Engineer: The target is a DUF2344 domain-containing protein from an Omnitrophica bacterium, possibly just one domain of it, and the binder is a nanobody.

Target sequence: MQKLIVRYSKTGLMIYISQLDLLRVFQRALRRAQLPFVLTKGFNPHPKISFKRALKLGVESYDEEATFYLETPMEPELFRQKIQAQLPEGIKILSVKSEFL

Starting nanobody: QVQLVESGGGLVQPGGSLRLSCAASGSISSIDIMGWYRQAPGKQRELVAHINIDGYTGYADSVKGRFTISRDNAKNTVYLQMNSLKPEDTAVYYCNEIPRAALLAPGPLDEAYMSWGQGTQVTVSS

Co-folded model of the target and the binder:
Amino acid sequence: MQKLIVRYSKTGLMIYISQLDLLRVFQRALRRAQLPFVLTKGFNPHPKISFKRALKLGVESYDEEATFYLETPMEPELFRQKIQAQLPEGIKILSVKSEFL
Amino acid sequence: QVQLVESGGGLVQPGGSLRLSCAASGSISSIDIMGWYRQAPGKQRELVAHINIDGYTGYADSVKGRFTISRDNAKNTVYLQMNSLKPEDTAVYYCNEIPRAALLAPGPLDEAYMSWGQGTQVTVSS
């Protein structure tokens, strides 16, 4: 299991989406990129993603952080490229750092 | 499809006020963001204000403190209250909408998914 610490910016029209919408955007990106994501437990499993802090709505941000979990290890730059291709304009992955669990 | 109809434009003296309206009809359940843009002669269309389905707003720096965007979800109508109008505010004002699916889709926002109104003229002249 690999833990990826992802820093990203949220700009433009993305400043208007909710935290739940942002979560769903990332989960869809993981599925569309066919990345080996870890699923949450429960009746409705989803790709596991943790946000460091609550999203500031209505303002641009350049220091957002989220943690992604992969079942099989992946090169951080390859992860960045694959997930970035599935993200809307206004969400840019700035860095990806690997931590193993 | 979403249809947008603007109203409320006109001629006003500097320092005056106008209220623009934009009524949405058609496939309105898909709408997330509604907004106002303006285009003066010989200039590019520029953002004035946006409002999302939850009521969060954003404004261009040139209109902050003078213009207020608001939304009545029950009437599917967006308003732009324009106060302290200046000659520089003279333009055709366009309402637009961005559906949730287009907003959240990968890559650049495809303008083909956006809907625009016909525009309403605002003229601020002494």

Where is the site?

Analyst: It spans helices and loops, taking in the target's G12 to S18, D21, V25, R28, L57, G58 and A85 to E89. The nanobody's CDR1 and CDR2 loops gather around the target's Y16, while CDR3 reaches from the target's L13 and I17 across to E89. Numbering is sequential along each chain, with no antibody scheme. The structures and binding effects here are presumably reasonable guesses, but all come from prediction and none from measurement.

Engineer: Call the best design so far the template. What does L103F/A105L do in its CDR3?

Analyst: That candidate is predicted to bind worse. F103 meets the target's L13, M14 and I17, as the leucine does, and L105 only grazes the target's P88. The binder's L104 loses its contact with the target's I17, so the added bulk may displace a neighbour.

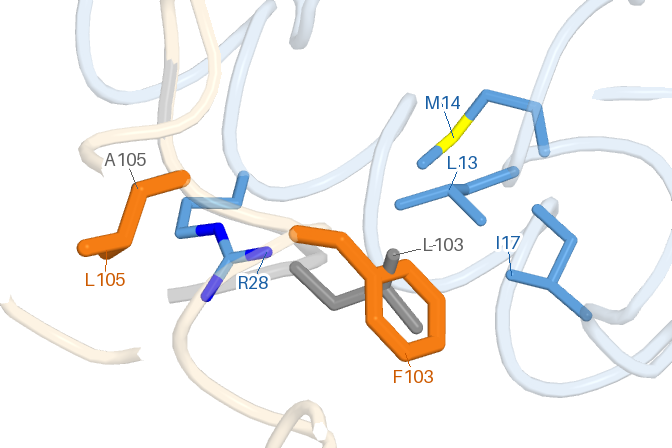
L103F/A105L near the target's L13, M14, I17 and R28, with old side chains gray, new ones orange and target residues blue. Throughout, dashed lines are the polar contacts of just the one model drawn; only those that persist from model to model count as bonds in the text.

Engineer: How about N52M in CDR2 with P106Y in CDR3?

Analyst: The predicted effect is strongly negative, and the nanobody cannot be placed reliably. In the template, N52 hydrogen-bonds to the backbone of the target's Y16, and P106 rests on the target's Q86. Losing the amide or the rigid proline could each matter.

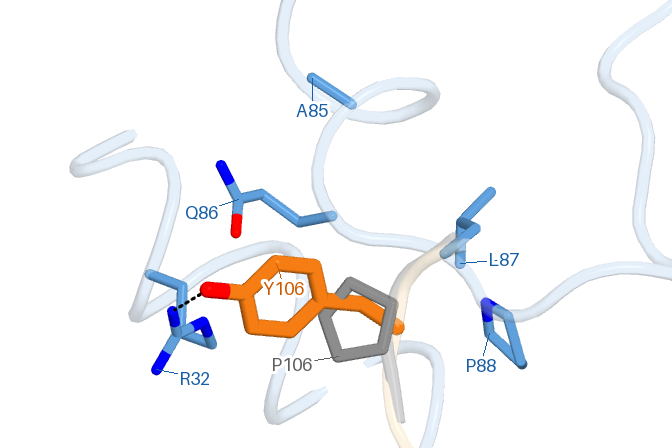
P106Y with the target's R32 and A85 to P88.

Engineer: And P108V, also in CDR3?

Analyst: It is predicted to be harmful. Valine makes fuller contact with the target's E89 than proline does, and the binder's H50 gains the target's L13. Those gains don't explain the result; perhaps proline helps hold the loop's shape.

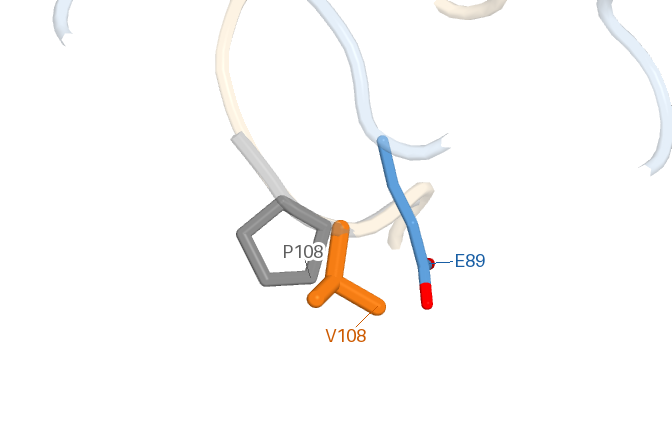
P108V beside the target's E89.

Engineer: What happens with Y56R/L104Y?

Analyst: The candidate is predicted to bind far worse, with no trustworthy pose. The template's Y56 lies against the target's L57, and its L104 against the target's I17 and V25. A charge at the first hydrophobic contact or a bulky ring at the second could be responsible.

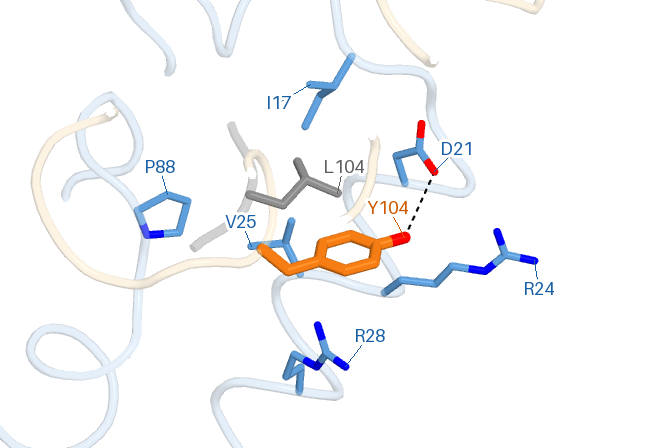
L104Y among the target's I17, D21, R24, V25, R28 and P88.

Engineer: What about L104Q alone?

Analyst: This is predicted to be very harmful, and the pose is again uncertain. Glutamine is roughly leucine's size but polar, which suggests that the target's I17 and V25 need a hydrophobic partner.

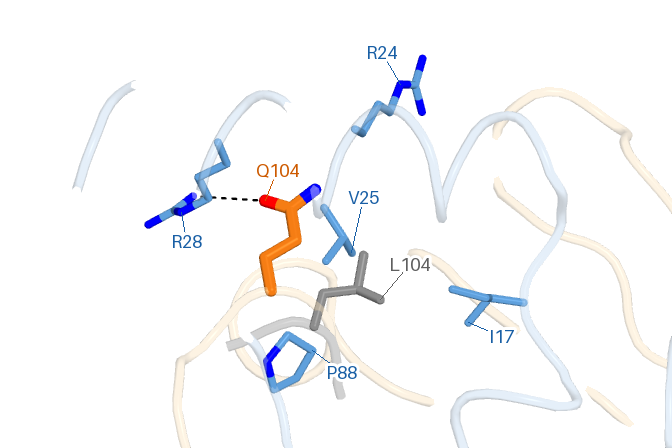
L104Q with the target's I17, R24, V25, R28 and P88.

Engineer: Next is Y56I/G107S.

Analyst: It is predicted to bind better and becomes the template. I56 keeps the tyrosine's contact with the target's L57, adds Y16 and G58, and hydrogen-bonds to Y16 through its backbone. The binder's H50 gains a backbone bond to that residue too, while N52 loses its bond. The binder's H50 and framework L47 reach the target's L13, and its D32 no longer sits near the like-charged target D21. S107, however, gives up glycine's backbone bonds with the target's L87 and E89. A closer CDR2 fit is a plausible cause, though neither substitution is isolated.

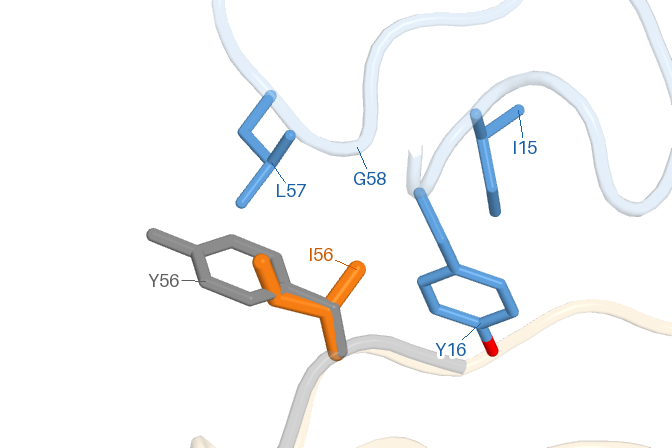
Y56I with the target's I15, Y16, L57 and G58, the old binder laid onto the new pose.

Engineer: Does A105S change anything?

Analyst: It is predicted to be harmless, with no real gain, so the template stays. Alanine only brushes the target's R28 and P88, and serine only P88, so a small side chain here seems to have little to do.

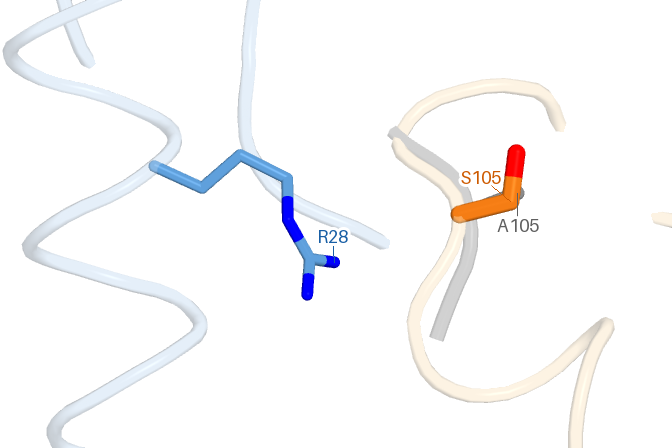
A105S near the target's R28.

Engineer: And T57I in CDR2 with L103G?

Analyst: The predicted effect is very negative, with no dependable placement. The template's T57 hardly reaches the target's I15 and Y16, whereas its L103 covers the target's L13, M14 and I17. Stripping away that leucine is the likelier cause, but T57I may contribute.

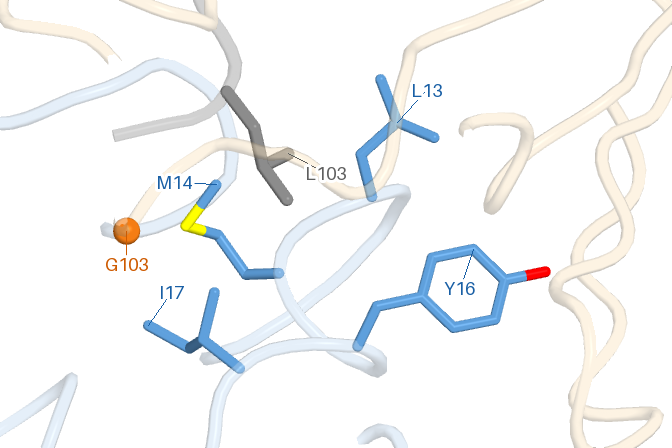
L103G with the target's L13, M14, Y16 and I17, the variant laid onto the earlier design's pose.

Engineer: What does L109R do in CDR3?

Analyst: The predicted effect is neutral, and leucine stays. It has no consistent partner, while arginine lies along the target's L13 and E89. No salt bridge appears, and the added contact brings no evident benefit.

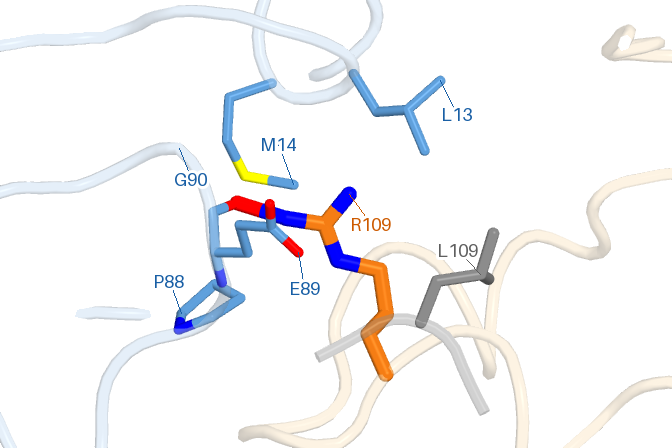
L109R with the target's L13, M14, P88, E89 and G90.

Engineer: How does I51L/I56L fare in CDR2?

Analyst: It is predicted to bind about as well as the template, which stays. Both positions keep their backbone bonds to the target's Y16, as similar side chains might. L56 still touches the target's L57 and G58 but no longer nestles against Y16, and the binder's L103 loses the target's I17, at no apparent net cost.

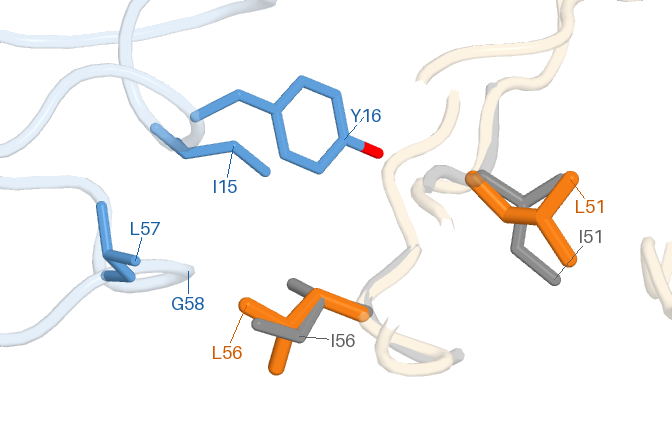
I51L/I56L with the target's I15, Y16, L57 and G58.

Engineer: Then N52Q/P108K?

Analyst: That pair is predicted to be harmful. Q52 still touches the target's Y16, but the binder's I51 loses its backbone bond there. K108 finds no lasting partner, even with the target's E89 nearby, and the binder's L104 gains the target's D21. Either the longer amide or the missing proline could be the cost.

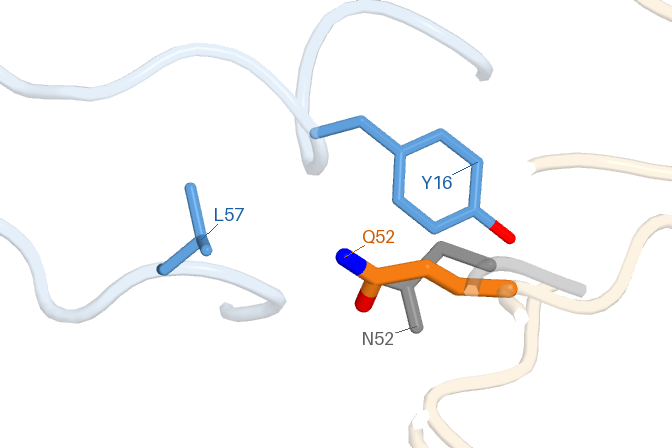
N52Q beside the target's Y16 and L57.

Engineer: What about R100Y in CDR3?

Analyst: It is predicted to be helpful and is carried forward. Arginine forms a salt bridge with the target's D21. Tyrosine hydrogen-bonds to D21 instead, bonds to the backbone of the target's S18, and lies against I17 and D21. Elsewhere, the binder's S107 gains a backbone bond with the target's L87, while L103 loses the target's M14. A ring that both covers surface and makes polar contacts seems to suit this spot more than a flexible charge does.

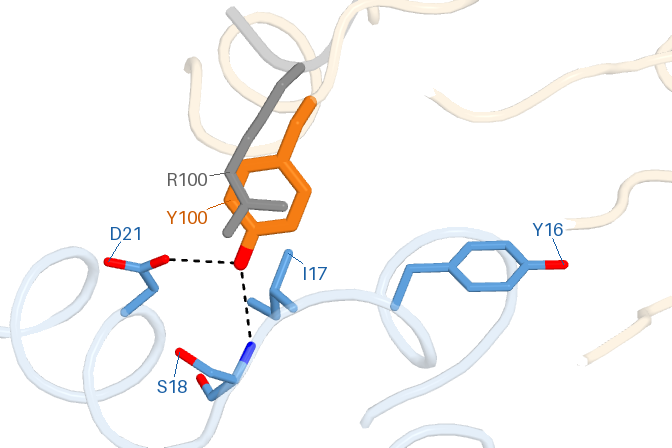
R100Y with the target's Y16, I17, S18 and D21.

Engineer: And P106M/S107P on that template?

Analyst: The candidate is predicted to bind worse. M106 adds the target's R32 to proline's contacts with R28 and Q86. But P107 loses serine's bonds to the backbone of the target's L87 and E89, and the binder's L104 leaves the target's V25. Proline has no backbone NH to donate, which may be part of the reason.

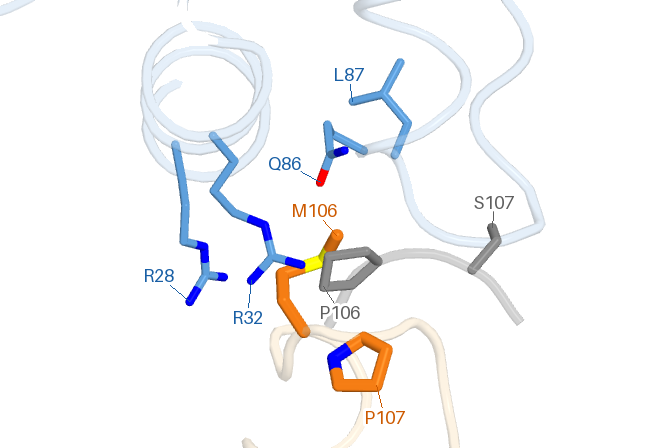
P106M/S107P with the target's R28, R32, Q86 and L87, the old binder laid onto the new pose.

Engineer: What comes of A105D/P106Q?

Analyst: Its predicted effect is negative. D105 only skims the target's R28 and P88. Q106 keeps proline's contacts and hydrogen-bonds to the target's R32, and the binder's K64 gains a salt bridge with the target's E60. Yet the binder's S107 loses its backbone-to-backbone bond with the target's L87, so the loop's shape may matter more than the new polar contacts.

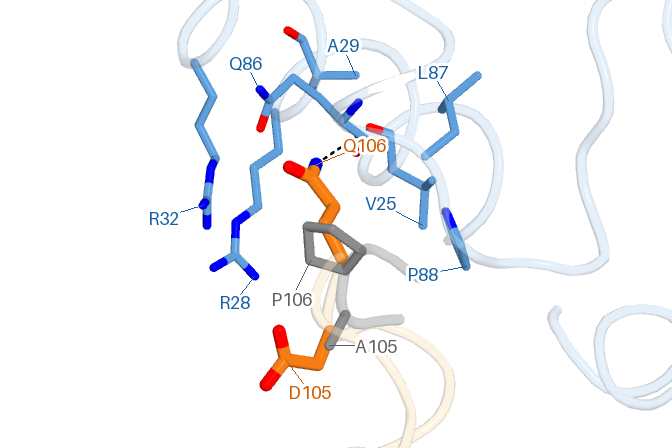
A105D/P106Q with the target's V25, R28, A29, R32, Q86, L87 and P88.

Engineer: How about N52L/L104Y?

Analyst: It is predicted to bind much worse, and no reliable pose emerges. The template's N52 touches the target's Y16. Its L104 fits against the target's I17, D21 and V25, with a backbone bond to R28. Tyrosine may be too large there, but both candidates with L104Y also carry another substitution.

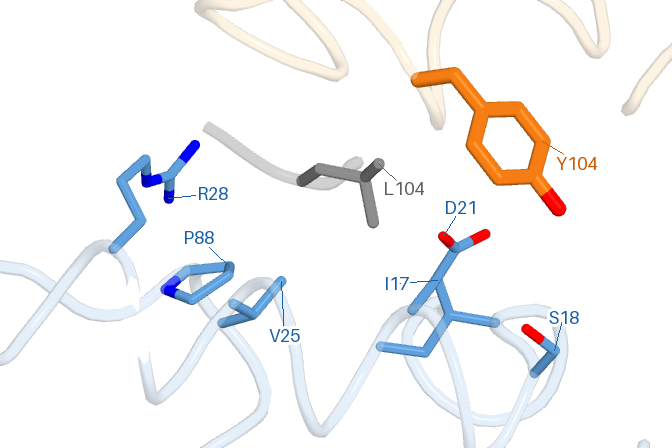
L104Y with the target's I17, S18, D21, V25, R28 and P88, the variant laid onto the earlier design's pose.

Engineer: What does H50R do in CDR2?

Analyst: It is predicted to be severely harmful. Arginine still touches the target's L13 and Y16 but loses histidine's hydrogen bonds to Y16. The binder's I51 loses its bond as well, and L47 leaves the target's L13. N52 trades its close fit on the target's Y16 for a bond to that residue's backbone. The long, charged side chain probably disrupts a snug arrangement.

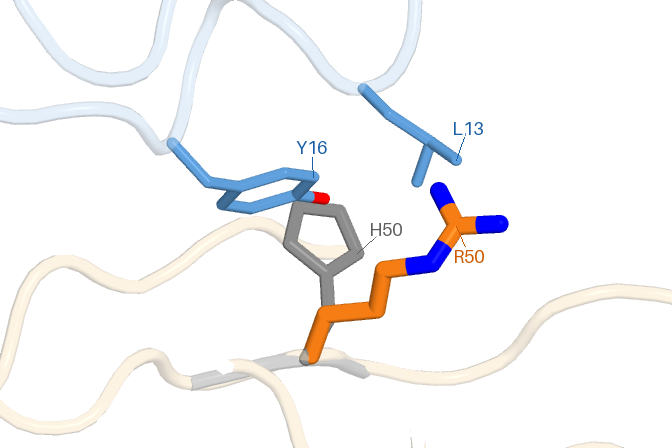
H50R with the target's L13 and Y16, the old binder laid onto the new pose.

Engineer: And I33F in CDR1 with G58I in CDR2?

Analyst: The pair is predicted to bind far worse. F33 keeps isoleucine's contact with the target's Y16, and I58 touches the target's L13, I15 and Y16, where glycine scarcely reaches Y16. But the binder's I56 loses its backbone bond to the target's Y16, and L47 loses the target's L13. Crowding from either larger side chain could explain this.

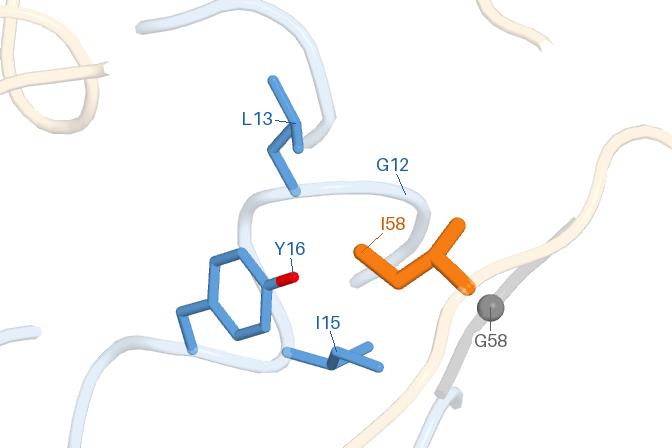
G58I with the target's G12, L13, I15 and Y16.

Engineer: What about N52M by itself?

Analyst: The predicted effect is strongly negative. Methionine still meets the target's Y16, but the binder's L47 and I98 both lose the target's L13, while L103 regains the target's M14. Since the glutamine and leucine candidates are also predicted to bind worse, this position may need asparagine's compact, polar shape.

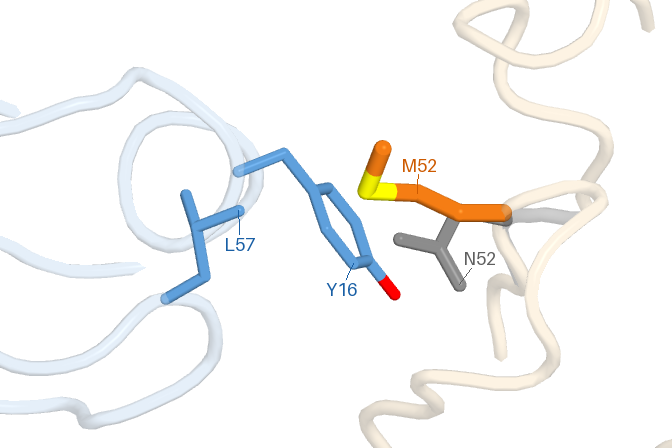
N52M beside the target's Y16 and L57.

Engineer: And S107G/D110S in CDR3?

Analyst: That candidate is predicted to bind better and becomes the template. The restored glycine makes backbone-to-backbone bonds with both the target's L87 and E89, whereas serine pairs that way only with L87. Position 110 has no stable contact before or after. Glycine's flexibility may help, as may removing a negative charge from a loop near the target's E89, but the effects cannot be separated.

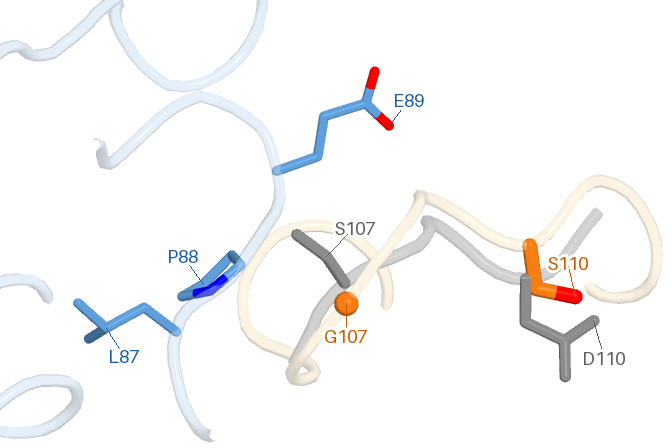
S107G/D110S with the target's L87, P88 and E89.

Engineer: Which design is best overall?

Analyst: This last one, which differs from the start by Y56I/R100Y/D110S. It is predicted to bind far better than the starting nanobody, and its modelled interface is confident.

Final sequence: QVQLVESGGGLVQPGGSLRLSCAASGSISSIDIMGWYRQAPGKQRELVAHINIDGITGYADSVKGRFTISRDNAKNTVYLQMNSLKPEDTAVYYCNEIPYAALLAPGPLSEAYMSWGQGTQVTVSS

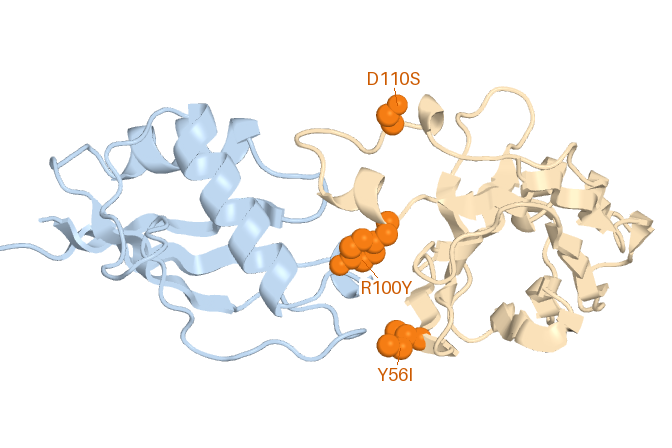
The whole final complex, with the target pale blue, the binder pale orange and side chains that differ from the start as orange spheres.

Engineer: So what does this target want from a binder?

Analyst: The predictions favor a close fit around the target's Y16, made by the binder's I33, H50, N52 and an aliphatic residue at 56, with backbone bonds from positions 50, 51 and 56. The binder's L47 and I98 cover the target's L13.

In CDR3, they favor tyrosine at 100 for the target's I17, S18 and D21, and leucines at 103 and 104 for the hydrophobic surface of the target's L13, I17 and V25. They also favor keeping the binder's P106 and P108 around a G107 whose backbone pairs with the target's L87 and E89. Binder position 105 tolerates serine, and 109 tolerates arginine.

The clearest things to avoid are arginine at 50, methionine at 52 and a polar residue like glutamine at 104. Added bulk at 33, 58 or 103 is suspect, though seen only in pairs. Extra contacts often fail to improve predicted binding, especially when existing backbone bonds or hydrophobic contacts are lost along the way.